The target was a nucleotidyltransferase from unclassified Idiomarina.

Target sequence: MADLTKLLSKHREEIQQIVEKYNAKNVRVFGSVASITDVEGSDIDLLVETTPETTLFDIGAIKFELSEVLGVEVDVLTPNSLPLSFKKQVERAACSI

Starting minibinder sequence: MKEELTKEEALKALRELAKEYGLEDNIDELEKELERFFSTTKEPTVGKGMIKEFAKIAVKRLK

All structures and outcomes were computed predictions, and none came from a laboratory measurement.

The first design took on Met1Ser, and its predicted engagement with the target was enhanced. Neither residue made a persistent contact from the binder's N-terminal loop, and binder Arg61 lost its packing against target Ser81, so the contacts did not explain the gain. This design became the parent sequence, the best so far and the basis for the next comparison.

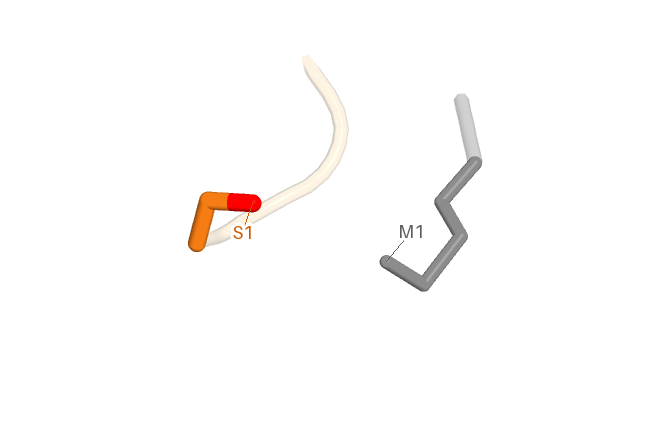
Met1Ser, with the old binder superimposed on the new pose, the old side chain in gray and the new in orange; target residues, blue in close-ups, are too distant to appear. In every panel, a dashed line is a polar contact in that particular model; the text follows the consensus of the predictions, so the two can differ.

With Phe37His/Phe54His included, the binder was predicted to outbind the parent sequence. Like the phenylalanines they replaced, binder His37 in helix 2 lay against target Phe57, and binder His54 in helix 3 against target Leu56 and Phe57. Binder Met50 also gained a contact with target Tyr22. Histidine keeps a flat ring while adding polarity, which may have suited these sites, although neither mutation could be credited separately. Both were carried forward.

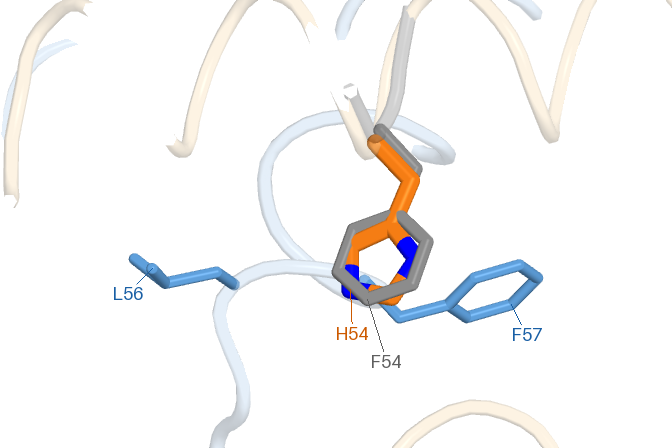
Phe54His beside target Leu56 and Phe57.

Carrying Glu43Pro/Ile51Ser, the next design was modelled as a far weaker binder than the parent sequence, and it was dropped. No reliable binding pose emerged. Binder Glu43, in a loop, had only grazed target Lys21, and binder Ile51, in helix 3, had only grazed target Phe57. Such marginal contacts did not explain the loss. Proline may have distorted the loop, or the small, polar serine may have loosened the binder's own core.

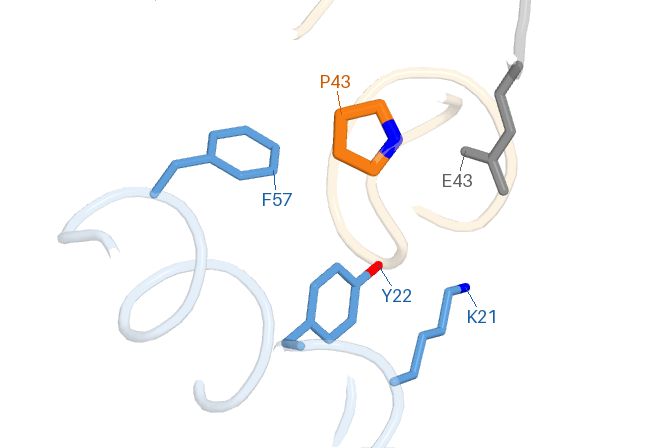
Glu43Pro superimposed on the parent's pose, with target Lys21, Tyr22 and Phe57.

Much weaker binding was computed for Glu43Val/Glu53Asp, which could not be placed on the target with confidence and was discarded. Binder Glu53, in helix 3, had rested against target Gly60 and Phe64 and formed a salt bridge with target Lys63. Aspartate keeps the charge but is one methylene shorter, so it may have fallen short of the lysine. An effect of the loop valine could not be excluded.

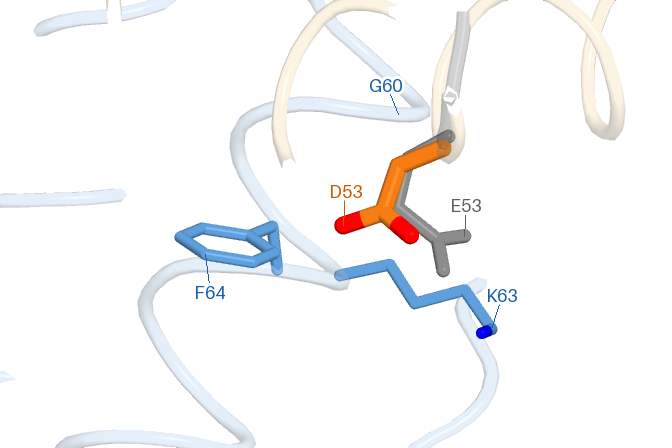
Glu53Asp superimposed on the parent's pose, with target Gly60, Lys63 and Phe64.

The predicted affinity of the Glu33Ile/His54Arg design came out far behind that of the parent sequence, and its pose was uncertain. Binder Glu33, in helix 2, had touched target Thr55 and Leu56 and hydrogen-bonded to the backbone of target Leu56 and Phe57. An isoleucine side chain cannot make those bonds. At binder position 54, arginine replaced a ring with a long, charged chain facing the same hydrophobic pair. Either change could have been responsible, and neither was kept.

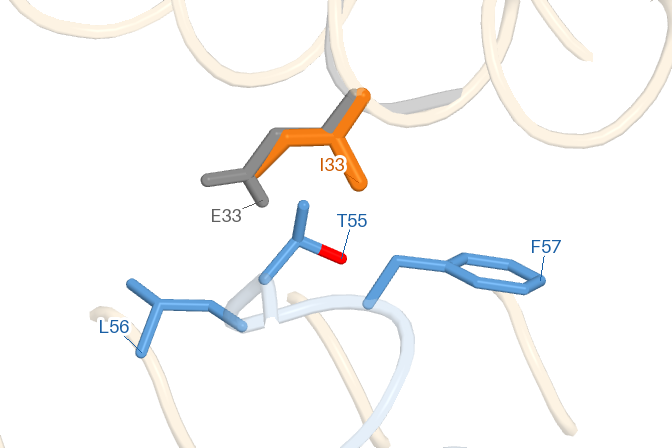
Glu33Ile superimposed on the parent's pose, with target Thr55, Leu56 and Phe57.

Relative to the parent sequence, His37Glu was predicted to bind far worse. This single mutation removed a ring that had met target Phe57 and left no dependable pose. Since both phenylalanine and histidine had been accommodated, the site appeared to favor a ring. A carboxylate would be a poor partner for target Phe57 and might also be repelled by the adjacent Asp58. Binder His37 was retained.

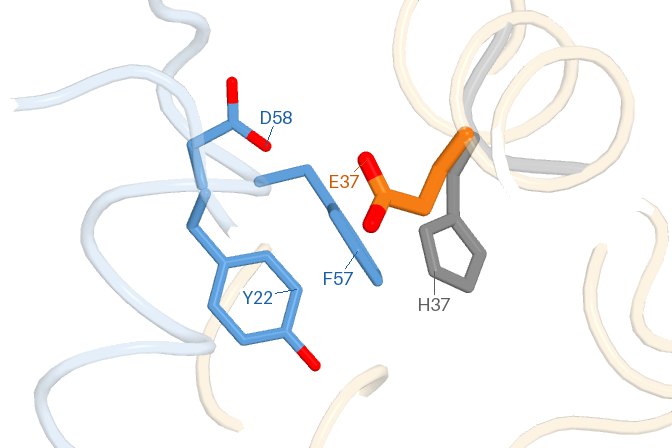
His37Glu superimposed on the parent's pose, with target Tyr22, Phe57 and Asp58.

When the binder took on Glu29Arg/Lys60Arg, its modelled engagement was enhanced. In helix 2, binder Arg29 reached target Leu56, whereas the glutamate had made no lasting contact. In helix 3, binder Arg60 preserved the lysine's salt bridge with target Asp75. Binder His54 also gained a hydrogen bond to the backbone of target Phe57. Arginine's long aliphatic stem can cover a hydrophobic side chain, which may have helped, but the mutations were not tested apart. Both entered the parent sequence.

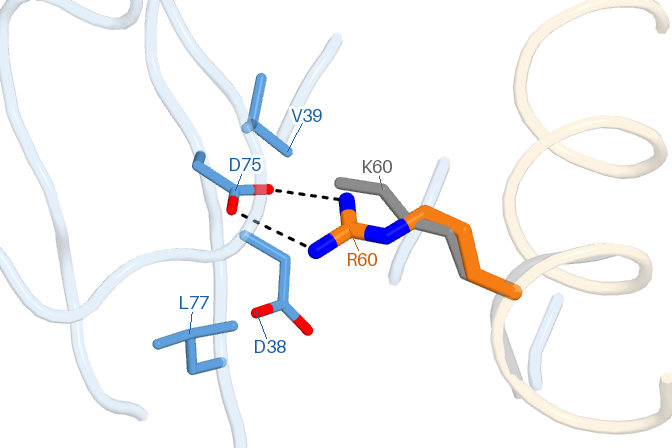
Lys60Arg beside target Asp38, Val39, Asp75 and Leu77.

With Glu53Leu included, the binder was expected to underperform the parent sequence. Leucine kept the packing against target Gly60, Lys63 and Phe64 but could not form the salt bridge with Lys63. Binder Met50 lost contact with target Ala61, and binder His54 lost its backbone hydrogen bond. Binder Lys56 no longer sat near the like charge of target Lys63, but that relief apparently did not offset the losses. The mutation was not adopted.

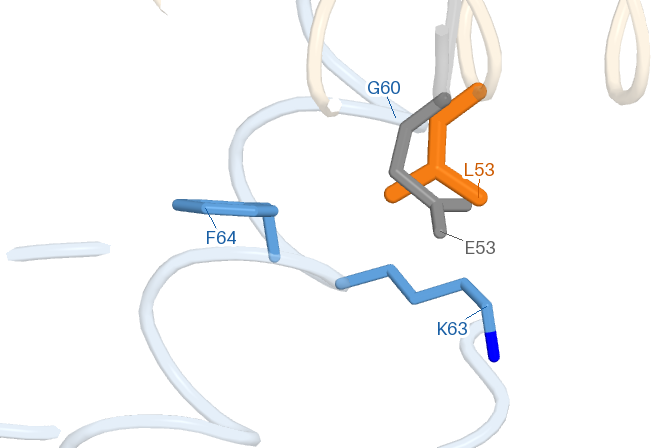
Glu53Leu beside target Gly60, Lys63 and Phe64.

Carrying Arg29Lys/Glu33Arg/Leu34Lys/Leu62Ala, the design was predicted to be a far weaker binder, with no well-defined pose. In the parent, binder Arg29 and Leu62 had covered target Leu56, binder Leu34 had met target Phe57, and binder Glu33 had bonded to the backbone of both. The mutations removed that hydrogen-bond acceptor, added positive charge to helix 2 and shortened a hydrophobic side chain in helix 3. Their effects could not be separated, and all were dropped.

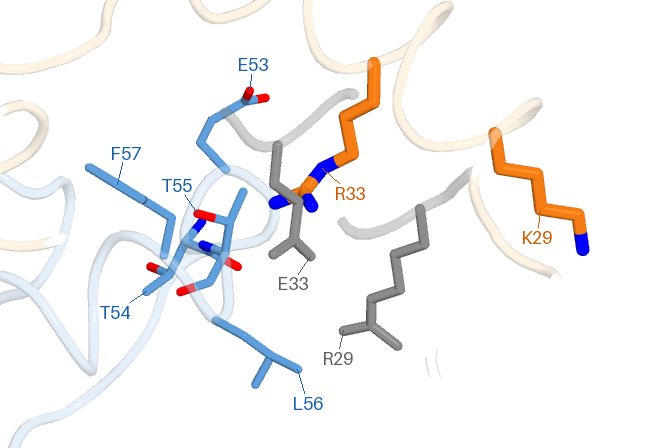
Glu33Arg and Arg29Lys superimposed on the parent's pose, with target Glu53, Thr55, Leu56 and Phe57.

Much weaker binding was computed for Glu53Asp alone, and the parent sequence stayed unchanged. The binder could no longer be positioned reliably, so shortening this side chain was sufficient to upset the prediction in this background. As with leucine, loss of the salt bridge to target Lys63 was a plausible cause, perhaps compounded by aspartate offering less surface to target Gly60 and Phe64.

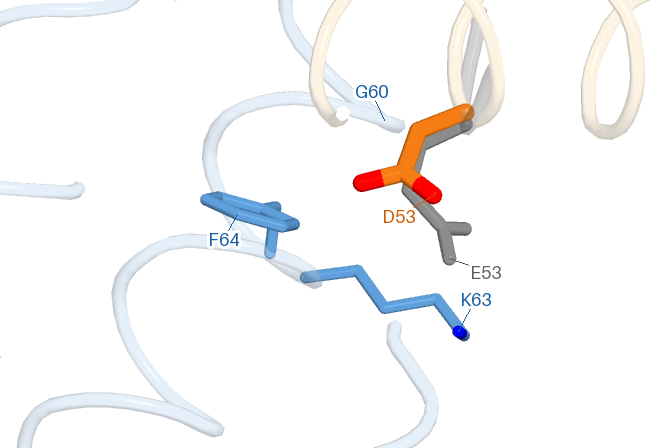
Glu53Asp overlaid on the parent's pose, near target Gly60, Lys63 and Phe64.

The modelled affinity of the Ile57Val design came out about even with that of the parent sequence. From helix 3 of the binder, valine contacted target Leu56 and Ile59 just as isoleucine had, suggesting that a slightly smaller branched hydrophobic residue sufficed. With no clear gain, isoleucine was retained.

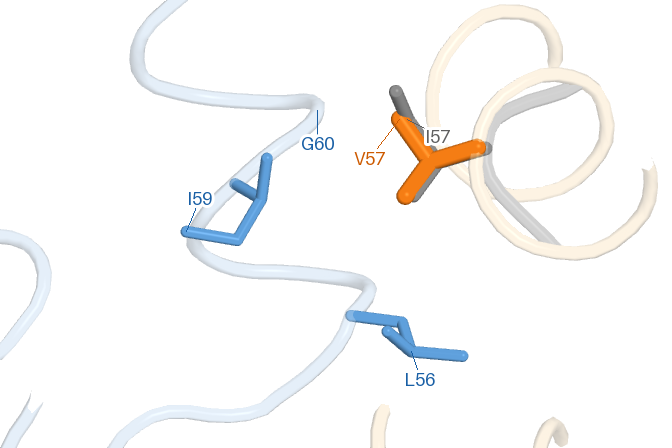
Ile57Val beside target Leu56, Ile59 and Gly60.

Relative to the parent sequence, Ile57Glu/Arg60Gln was predicted to bind worse and was set aside. Binder Glu57 still touched target Leu56 and Ile59 and added a salt bridge with target Lys63. Binder Gln60 hydrogen-bonded to the same lysine, but the salt bridge with target Asp75 disappeared, as did the packing of binder Glu53 against target Lys63. The new polar contacts probably failed to compensate for the lost ion pair, for a charge placed against hydrophobic residues, or for both.

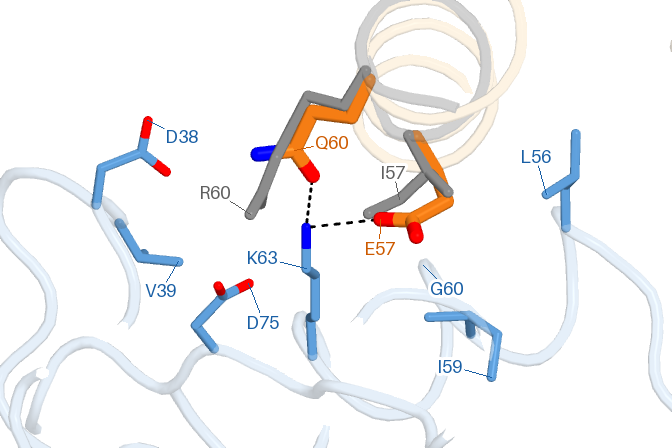
Ile57Glu and Arg60Gln beside target Leu56, Ile59, Lys63 and Asp75.

When the binder took on Glu33Leu, its predicted engagement was severely impaired. Leucine touched only target Thr55, and the hydrogen bonds to the backbone of target Leu56 and Phe57 were gone. Binder Arg29, Glu43 and Val46 also lost their respective interactions with target Leu56, Lys21 and Phe57. This single mutation suggested that the carboxylate anchored the binder, consistent with the earlier designs containing isoleucine or arginine here. Binder Glu33 was kept.

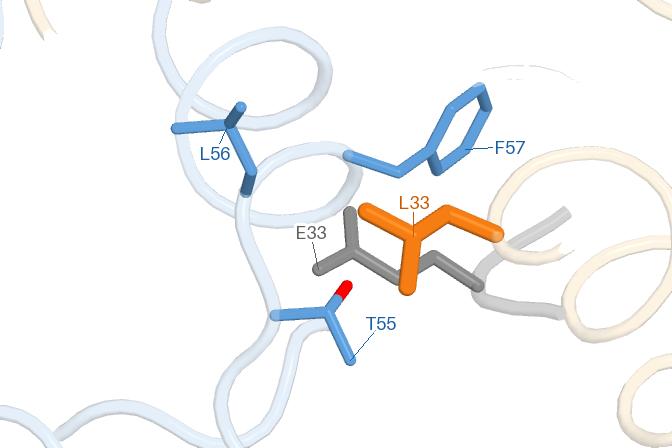
Glu33Leu beside target Thr55, Leu56 and Phe57.

With Gly47Pro/Glu53Asp/His54Phe/Arg61Glu included, the binder was predicted to outbind the parent sequence. Binder Pro47 met target Phe64 from a loop position that had made no stable contact. In helix 3, binder Glu61 kept the arginine's packing against target Leu56 and Ser81 and added a hydrogen bond to that serine. Binder Arg60 gained a hydrogen bond to the backbone of target Val76 and a contact with target Leu77.

There were also losses. Binder Phe54 stayed against target Leu56 and Phe57 without the histidine's hydrogen bond, and binder Asp53 kept its packing but not the salt bridge with target Lys63. Binder Glu33 and Arg36 lost packing against target Leu56 and Glu53, respectively, and binder Glu43 lost its salt bridge with target Lys21. Because Glu53Asp alone had been strongly unfavorable, the accompanying mutations presumably compensated for it, although none was isolated. All four were carried forward.

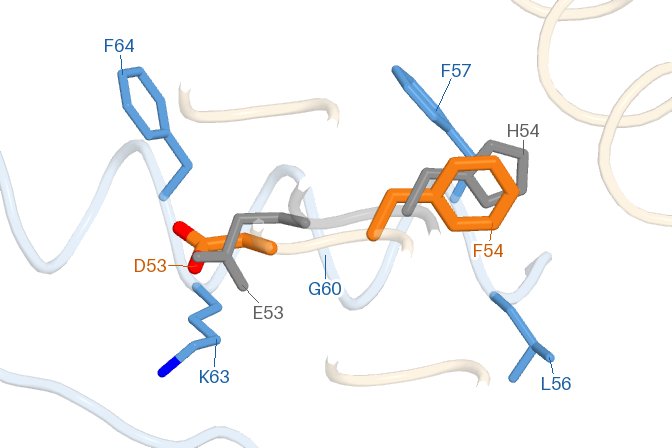
Glu53Asp and His54Phe beside target Leu56, Phe57, Gly60, Lys63 and Phe64.

Carrying Pro47Val/Gly49Pro/Met50Lys/Glu61Asp, the design was modelled as a far weaker binder and was discarded. Binder Met50, in helix 3, had spanned target Phe57, Ala61, Phe64 and Glu65. Lysine formed a hydrogen bond with target Tyr22 and a salt bridge with target Glu65 but no longer reached Phe57. Binder Val47 lost contact with target Phe64, which binder Pro49 now met, and binder Asp61 lost contact with target Ser81. The lost interactions may have outweighed the new ones, but no single mutation could be blamed.

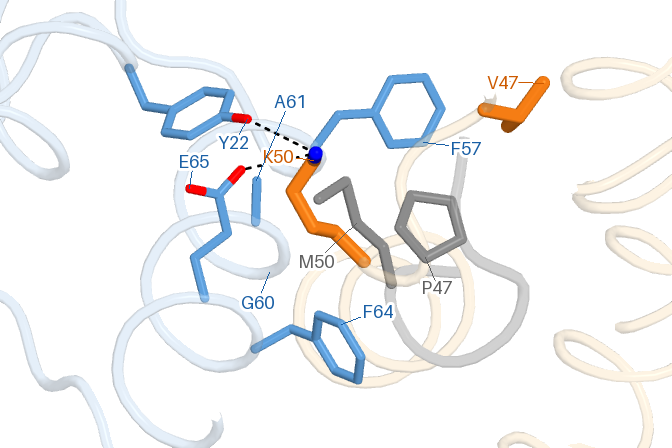
Met50Lys and Pro47Val beside target Tyr22, Phe57, Ala61, Phe64 and Glu65.

Essentially unaltered binding was computed for Lys56Arg/Leu62Arg, both in helix 3. Binder Lys56 had only brushed target Lys63, binder Leu62 had rested on target Leu56, and neither arginine held a contact. The leucine's packing therefore seemed dispensable in this background. The parent sequence was retained.

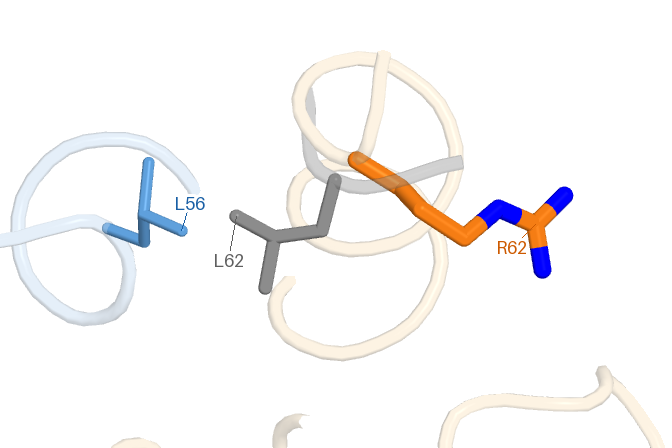
Leu62Arg near target Leu56.

The predicted affinity of the Phe54Leu/Ile57Met design came out behind that of the parent sequence. Binder Leu54 still met target Leu56 and Phe57, but without a ring. Binder Met57 kept contact with target Ile59 while exchanging target Leu56 for Lys63, and binder Asp53 lost contact with target Phe64. Both replacements were hydrophobic, suggesting that shape also mattered at one or both positions. Neither was kept.

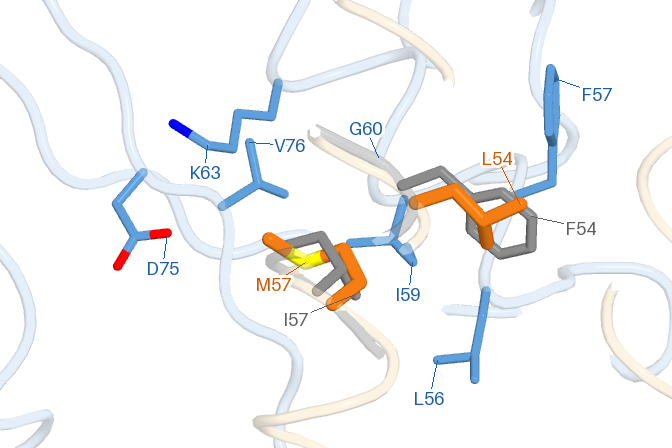
Ile57Met and Phe54Leu beside target Leu56, Phe57, Ile59 and Lys63.

Relative to the parent sequence, Glu33Lys/Arg60Asp was expected to bind far worse, and it yielded no trustworthy pose. Lysine could not accept the hydrogen bonds that binder Glu33 had made with the target backbone. Binder Arg60 had engaged target Asp75, Val76, Leu77 and Ser81, whereas aspartate would reach less far and face Asp75 with a like charge. Either charge reversal could have caused the loss, and both were rejected.

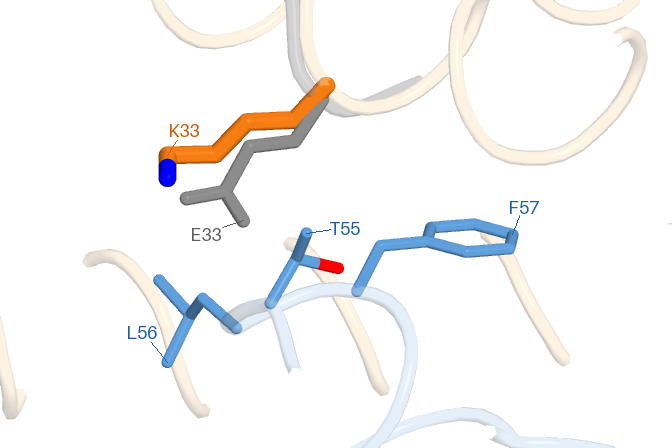
Glu33Lys with target Thr55, Leu56 and Phe57.

When the binder took on Lys2His, its predicted engagement was roughly preserved. Binder Lys2, in the N-terminal loop, had lain against target Phe64, while histidine only skimmed target Glu68. The lysine's contact apparently contributed little, and the mutation was not carried forward.

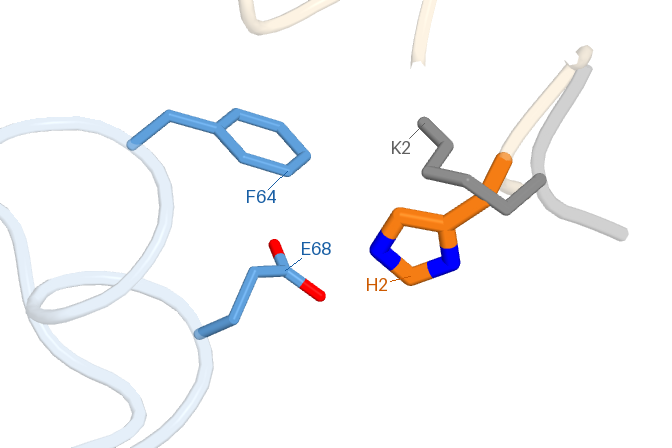
Lys2His near target Phe64 and Glu68.

The best design overall was the one produced by Gly47Pro/Glu53Asp/His54Phe/Arg61Glu. It differed from the start by Met1Ser/Glu29Arg/Phe37His/Gly47Pro/Glu53Asp/Lys60Arg/Arg61Glu, with binder position 54 restored to phenylalanine. It was predicted to bind far better than the starting design, and its interface was modelled with confidence.

Final binder sequence: SKEELTKEEALKALRELAKEYGLEDNIDRLEKELERHFSTTKEPTVPKGMIKDFAKIAVRELK

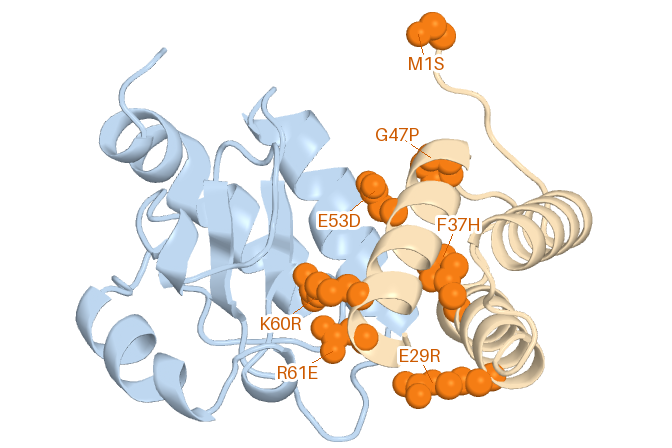
The final complex, with the target in pale blue, the binder in pale orange and side chains that differ from the start as orange spheres.

Overall, the predictions favored a binder that surrounded target Leu56 and Phe57 and hydrogen-bonded to their backbone through binder Glu33. Around that anchor, they favored rings at binder positions 37 and 54 and isoleucine or valine at 57. Designs with several mutations gave less direct support for binder Arg29 and Leu34 against the same patch, binder Pro47 and Met50 against target Phe64, binder Arg60 paired with target Asp75, and binder Glu61 bonded to target Ser81. At binder position 53, glutamate reaching target Lys63 was preferred in single comparisons, and aspartate was tolerated only alongside Gly47Pro/His54Phe/Arg61Glu. The predictions argued most clearly against replacing binder Glu33 or placing glutamate at position 37. More tentatively, they disfavored charges at binder positions 34, 50, 54 and 57, even where a new salt bridge formed, and removal of the positive charge at position 60.